Mutations in a nanobody against a Leptospira DUF3293 protein

The target was a DUF3293 domain-containing protein from Leptospira, possibly a single domain of it: MDSYLKTRYLVFEPNLSIFAESFNPTLDRFLKEHGKKEWAYLTAFNPRSEVISSEKNRRRNDELKQELDGYSIFEGEGKGDDPDWIPESSFLVLGISERKAILLGKKFQQNAILIGRIGCRSKLKFLY

The starting nanobody, numbered sequentially like the target, was: QVQLVETGGGLVQAGGSLRLSCAASGNISSINYMGWFRQAPGKQRELVAAINRGGRANYADSVKGRFTISRDNTKGSVYLQMNSLKPEDTAVYYCAALRVIALNSLQVYWGRGTQVTVSS

Backbone model:
Amino acid sequence: MDSYLKTRYLVFEPNLSIFAESFNPTLDRFLKEHGKKEWAYLTAFNPRSEVISSEKNRRRNDELKQELDGYSIFEGEGKGDDPDWIPESSFLVLGISERKAILLGKKFQQNAILIGRIGCRSKLKFLY
Amino acid sequence: QVQLVETGGGLVQAGGSLRLSCAASGNISSINYMGWFRQAPGKQRELVAAINRGGRANYADSVKGRFTISRDNTKGSVYLQMNSLKPEDTAVYYCAALRVIALNSLQVYWGRGTQVTVSS
């Protein structure tokens, strides 16, 4: 029986792990505590899935963070099963609509974003 | 390596239907999603539909309600049923298998593509 690999989407504080296509009662409680129903997990790293320098990635994430001014954001990183792949520094964003999250992902040339709503499975949304 | 074999493209009148098929073989245990992308002349390649291993589907807005992606668990095949076809659906359709490495780090295996032409 084969199982597929799962990328782990970490939030450093409050120490959460998120997986695509999954329910997450801990995240649901966190959303409720903040009075929010929707969320996204976003990065500006590696536009179009092309690896670029650490300095360029940091600058791109600084720009994304500026675009997220006004939202409650929490830092984390996306890490898959490939130990050679550098984790992608990312933000959990509370209270952001799916439409706004898609617009930001496209602006930063991202091929996917992670989105969700309280009580629902998370969704990996492809932006090609 | 993952190999993708596509069938089912062709010419169809507007309002008609077409069914695309894709068989995946090779090391498919690491594949998180399979799907269909399309590219019309002079346009960027765009997602049409994708389906995960559990059967949950994701569609482009332009095809919702008209196209249905499905999979056959016994054969490892993925299908795209295209109904109510429009001239704007004319494109080369590519089967794709996607391995999600990190949030924005995808490894994509592509088929050779199949032409779909919808005449008015």

All structures and binding effects described here were computed, not measured.

The model suggested that Ser30→Arg + Asn52→Val + Val100→Ile + Asn104→Gly raised affinity over the starting design. Arg30 in CDR1 brushed target Asp81, Val52 in CDR2 met target Leu5, and Ile100 in CDR3 lay against target Thr7 and Leu124. Gly104 gave up the asparagine's side-chain hydrogen bonds but bonded through its backbone to target Glu88 and Asn111. Nanobody Arg99 also gained a salt bridge to target Asp81. No single mutation could be credited, and all were carried forward as the parent, the best design so far.

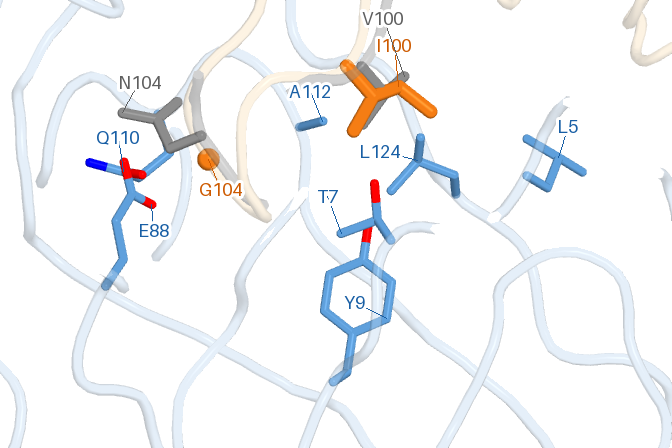
Asn104→Gly and Val100→Ile near target Thr7, Glu88 and Leu124, with old side chains gray, new ones orange and target residues blue. Only one of the repeated predictions is pictured each time, with dashes for its possible hydrogen bonds; a bond that most other predictions lack is treated as absent in the text.

The Arg53→Asn variant's predicted affinity decreased. In CDR2, the arginine had rested against target Tyr4; asparagine touched both Tyr4 and Asp2, while nanobody Tyr33 lost contact with target Leu5. Removing a positive charge near the acidic Asp2 may have outweighed the added contact. Arginine was retained.

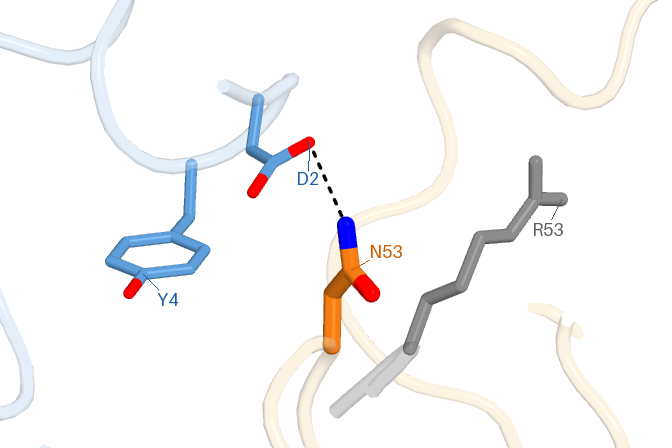
Arg53→Asn beside target Asp2 and Tyr4.

For Leu103→Gly, predicted affinity was higher than the parent's. This CDR3 leucine had nestled among target residues including Tyr9, Tyr41 and Ile113. Glycine surrendered that packing, but its backbone hydrogen-bonded to target Glu88, and neighboring Gly104 gained a backbone bond to target Ala112. A smaller, more flexible residue probably let the main chain settle closer. This variant became the parent.

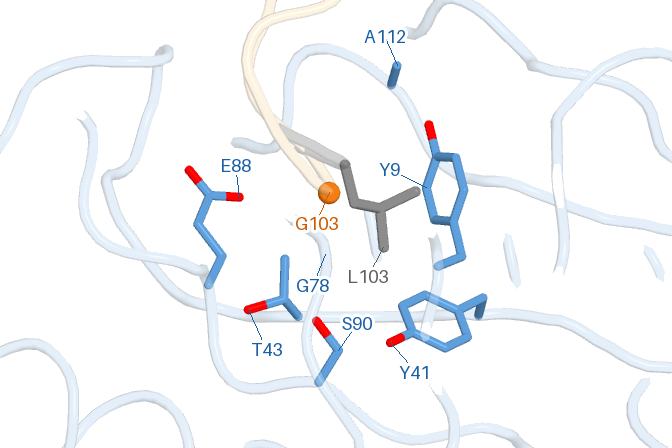
Leu103→Gly among target Tyr9, Tyr41, Thr43 and Glu88.

The model indicated that Gly104→Val raised affinity further. Valine kept the backbone bond to target Glu88 and traded those to Asn111 and Ala112 for nonpolar contact with Ala112 and Ile113. Burying a compact hydrophobic group apparently repaid these losses, along with that of a salt bridge between nanobody Arg30 and target Asp81. Valine was carried forward.

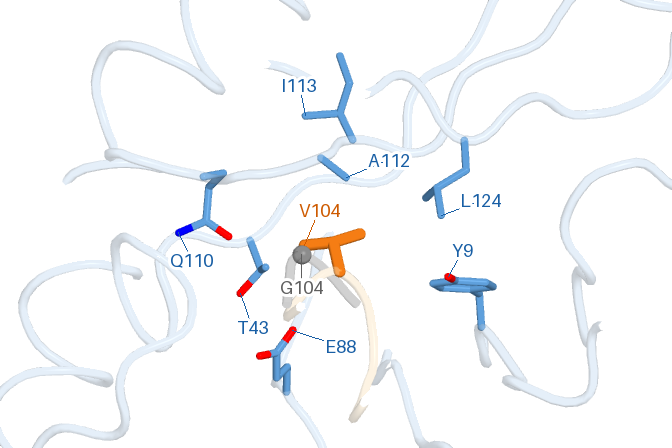
Gly104→Val beside target Glu88, Ala112 and Ile113.

The Gly103→Val variant's predicted affinity fell sharply. Valine preserved the backbone bond that glycine now made to target Tyr9 and added contacts with Tyr9, Tyr41, Gly78 and Glu88. However, nanobody Val104 lost its backbone bond to Glu88, suggesting that the branched side chain displaced the loop. Glycine stayed.

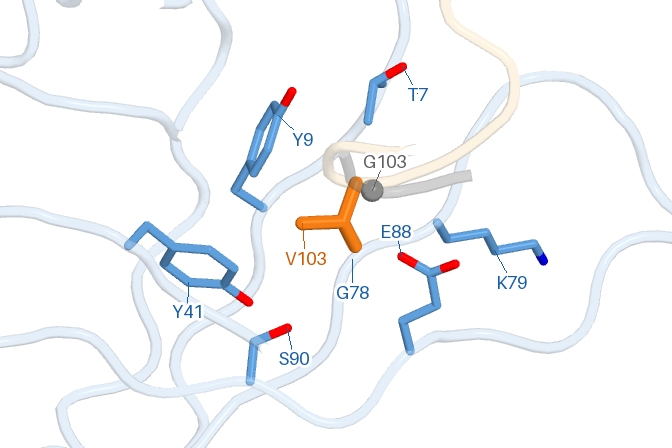
Gly103→Val among target Tyr9, Tyr41, Gly78 and Glu88.

For Leu98→Trp + Ile101→Gly + Gly103→Pro + Ser105→Asp, predicted affinity was far below the parent's. In the parent's CDR3, Leu98 had touched target Phe126 and Tyr128, Ile101 had met Trp85, and Gly103 and Ser105 had hydrogen-bonded to Tyr9 and Glu88, respectively. The variant could not be placed reliably on the target. Proline's rigid backbone or aspartate's repulsion by Glu88 could have contributed, but neither was isolated, and the set was discarded.

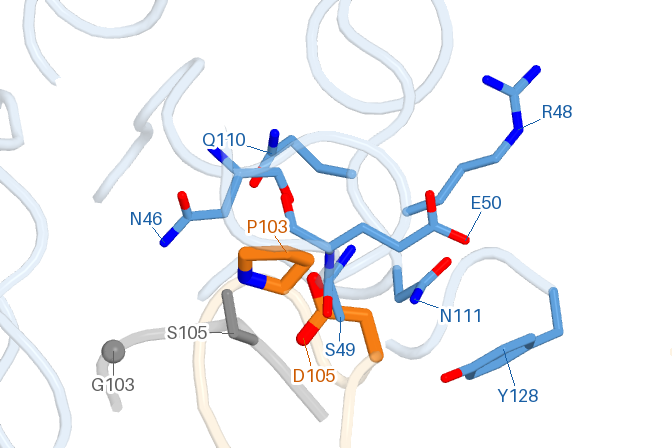
Gly103→Pro and Ser105→Asp near target Ser49, Gln110 and Asn111, with the variant laid onto the parent's pose.

The model suggested that Asn58→Gln increased affinity. The CDR2 asparagine had only grazed target Lys123, whereas glutamine hydrogen-bonded to the backbone of target Leu124 and Phe126 and lay against Phe126. Its extra methylene probably brought the amide within reach of that strand. Nanobody Arg56 also formed a salt bridge with target Glu21, although some contacts with Ile113 and Tyr128 lapsed. This became the parent.

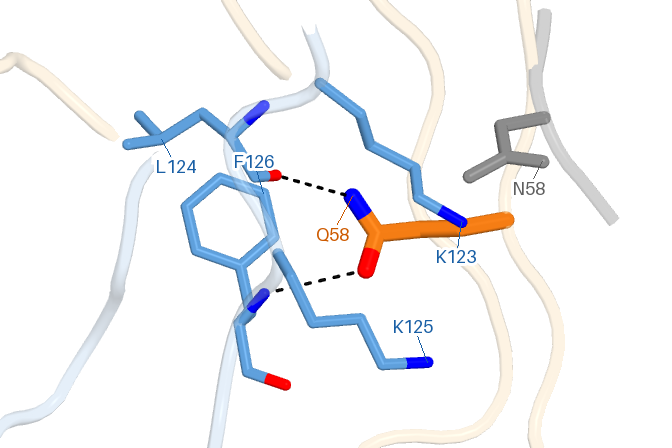
Asn58→Gln alongside target Lys123, Leu124 and Phe126.

The Arg53→Lys variant's predicted affinity was maintained. Arginine now made only glancing contact with target Asp2; lysine touched Asp2 and Tyr4 and hydrogen-bonded to the latter. Taken with the asparagine result, this suggested that a long, positive side chain mattered more than its exact contacts. The parent was unchanged.

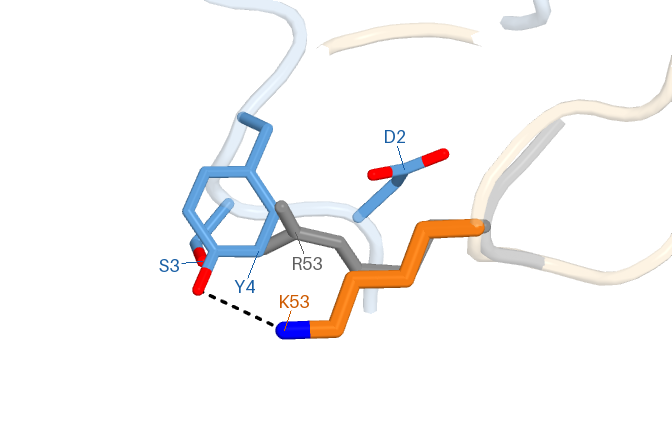
Arg53→Lys beside target Asp2 and Tyr4.

For Val104→Arg, predicted affinity was much lower than the parent's. Arginine left valine's contact with target Ala112 and reached Tyr41, Thr43 and Ile113, hydrogen-bonding to the Tyr41 backbone. Nanobody Leu106 lost contact with target Tyr128. Burying a bulky, charged group without a salt bridge was probably costly, and valine remained.

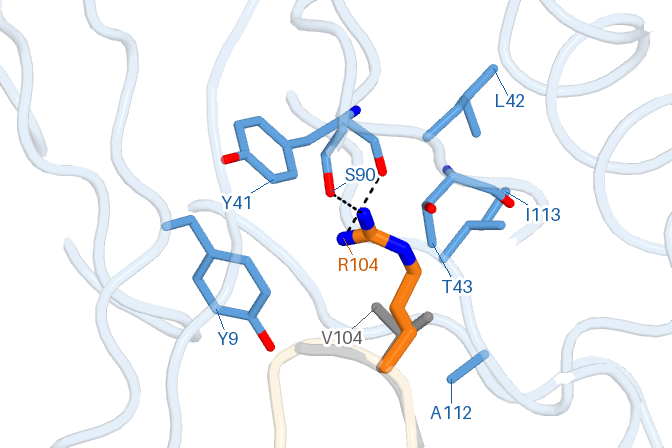
Val104→Arg among target Tyr41, Thr43, Ala112 and Ile113.

The model indicated that Gly103→Thr lowered affinity. Threonine kept the backbone bond to target Tyr9, touched Tyr41 and Thr43, and added hydrogen bonds to Glu88 and the Gly78 backbone. These polar partners may explain why it fared less poorly than the similarly shaped valine, but the site still appeared to favor no side chain. Glycine was retained.

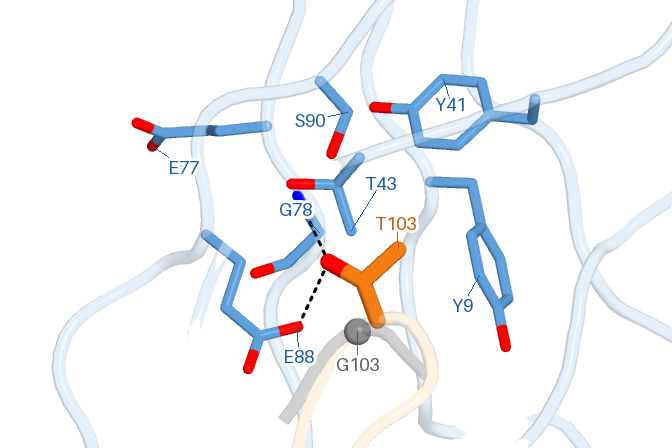
Gly103→Thr among target Tyr9, Tyr41, Gly78 and Glu88.

The Arg30→Ser variant's predicted affinity decreased. This reversion replaced a fleeting contact with target Asp81 with no consistent contact, and nanobody Leu106 parted from target Tyr128. Attraction to the acidic loop around Asp81 may have made arginine useful even without close packing, and it was kept.

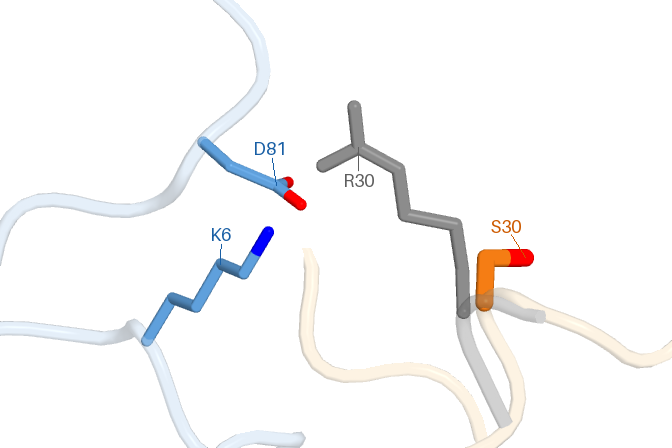
Arg30→Ser near target Lys6 and Asp81.

For Leu106→Pro, predicted affinity was far lower than the parent's. The CDR3 leucine had lain against target Phe126 and Tyr128. Proline kept a backbone bond to target Ser49 and gained contacts with Asn111 and Ala112, but left both aromatic rings. Lost hydrophobic packing and a constrained backbone were plausible causes, and leucine stayed.

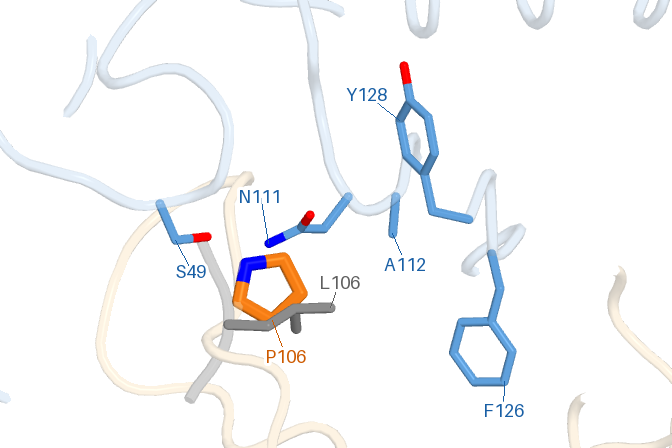
Leu106→Pro near target Ala112, Phe126 and Tyr128.

The model suggested that Tyr33→Lys greatly reduced affinity. The CDR1 tyrosine had contacted target Leu5, Leu124 and Phe126 while hydrogen-bonding to Glu21. With lysine, no trustworthy bound arrangement emerged. Although lysine might pair with Glu21, it presumably could not replace the ring against the nonpolar residues. Tyrosine was retained.

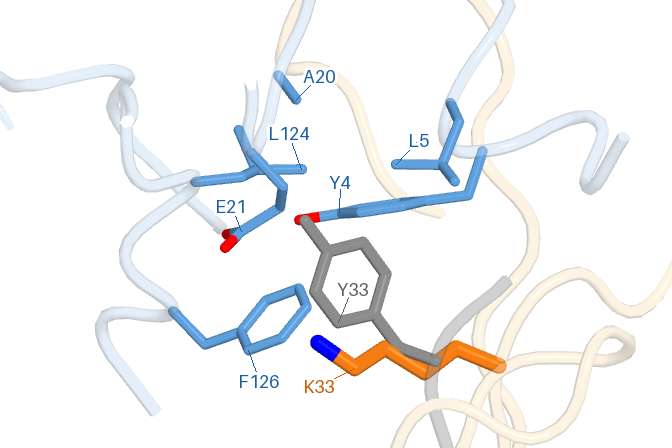
Tyr33→Lys among target Leu5, Glu21, Leu124 and Phe126.

The Leu98→Ile variant's predicted affinity was essentially unchanged. Both isomers touched target Phe126 from the base of CDR3, suggesting that either hydrophobic shape sufficed. New contacts elsewhere, including a backbone bond from nanobody Ile101 to target Asp81, brought no clear benefit, so the parent stood.

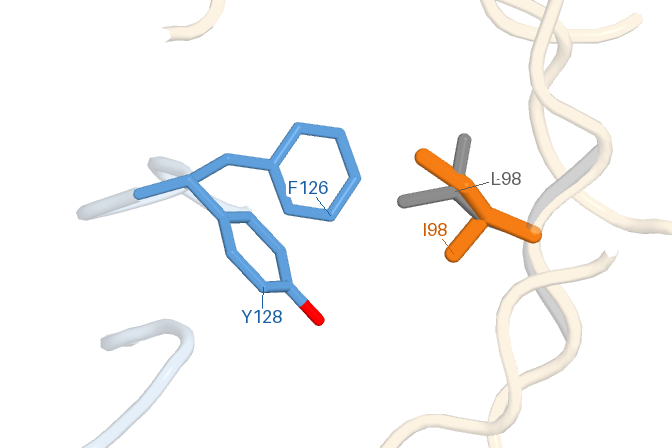
Leu98→Ile beside target Phe126 and Tyr128.

For Gly103→Val, now in the Gln58 background, predicted affinity was far below the parent's. Valine contacted target Tyr9, Tyr41, Thr43 and Gly78 and made a backbone bond to Glu88, but nanobody Val104 again lost its own bond to Glu88. The repeat supported crowding as the explanation, and glycine remained.

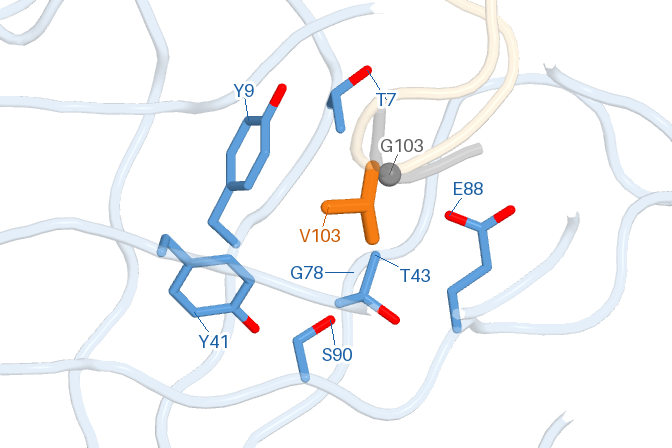
Gly103→Val among target Tyr9, Tyr41, Thr43 and Glu88.

The model indicated that Gly54→Thr left affinity about where it was. In CDR2, glycine's backbone hydrogen bond to target Asp2 gave way to a packing contact with the same residue, apparently an even exchange. The mutation was not adopted.

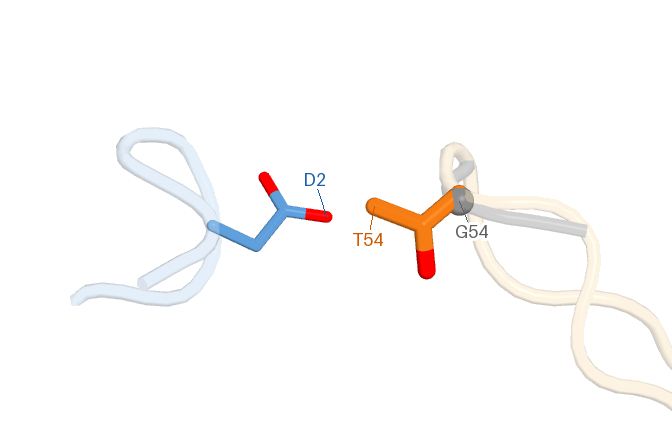
Gly54→Thr beside target Asp2.

The best design overall carried Ser30→Arg + Asn52→Val + Asn58→Gln + Val100→Ile + Leu103→Gly + Asn104→Val. Its predicted binding was far better than the starting design's, and its interface was modelled with confidence.

Its sequence was: QVQLVETGGGLVQAGGSLRLSCAASGNISRINYMGWFRQAPGKQRELVAAIVRGGRAQYADSVKGRFTISRDNTKGSVYLQMNSLKPEDTAVYYCAALRIIAGVSLQVYWGRGTQVTVSS

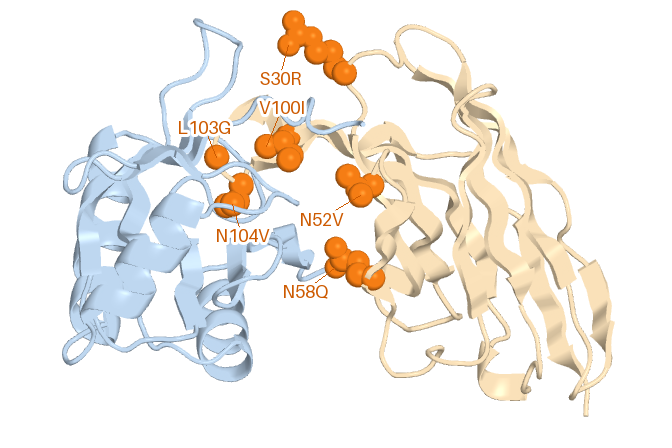
The final complex, with the target pale blue, the nanobody pale orange and side chains differing from the start as orange spheres.

The predictions favored a nanobody that covered the target's Leu5, Leu124, Phe126 and Tyr128 with nonpolar surface: tyrosine at 33, which also bonded to target Glu21, leucine at 106, and leucine or isoleucine at 98. Val52 and Ile100 adjoined this patch, though neither was tested alone. In CDR3, they favored glycine at 103 followed by a compact valine at 104, with backbone bonds to target Tyr9 and Glu88. Glutamine at 58 suited the target backbone at Leu124 and Phe126, and positive side chains at 30 and 53 suited the surroundings of target Asp81 and Asp2.

The predictions disfavored branched side chains at 103, arginine at 104, lysine at 33, proline at 106, and short neutral residues at 30 or 53. Added contacts were no guarantee of better predicted binding, least of all where they appeared to crowd the CDR3 backbone.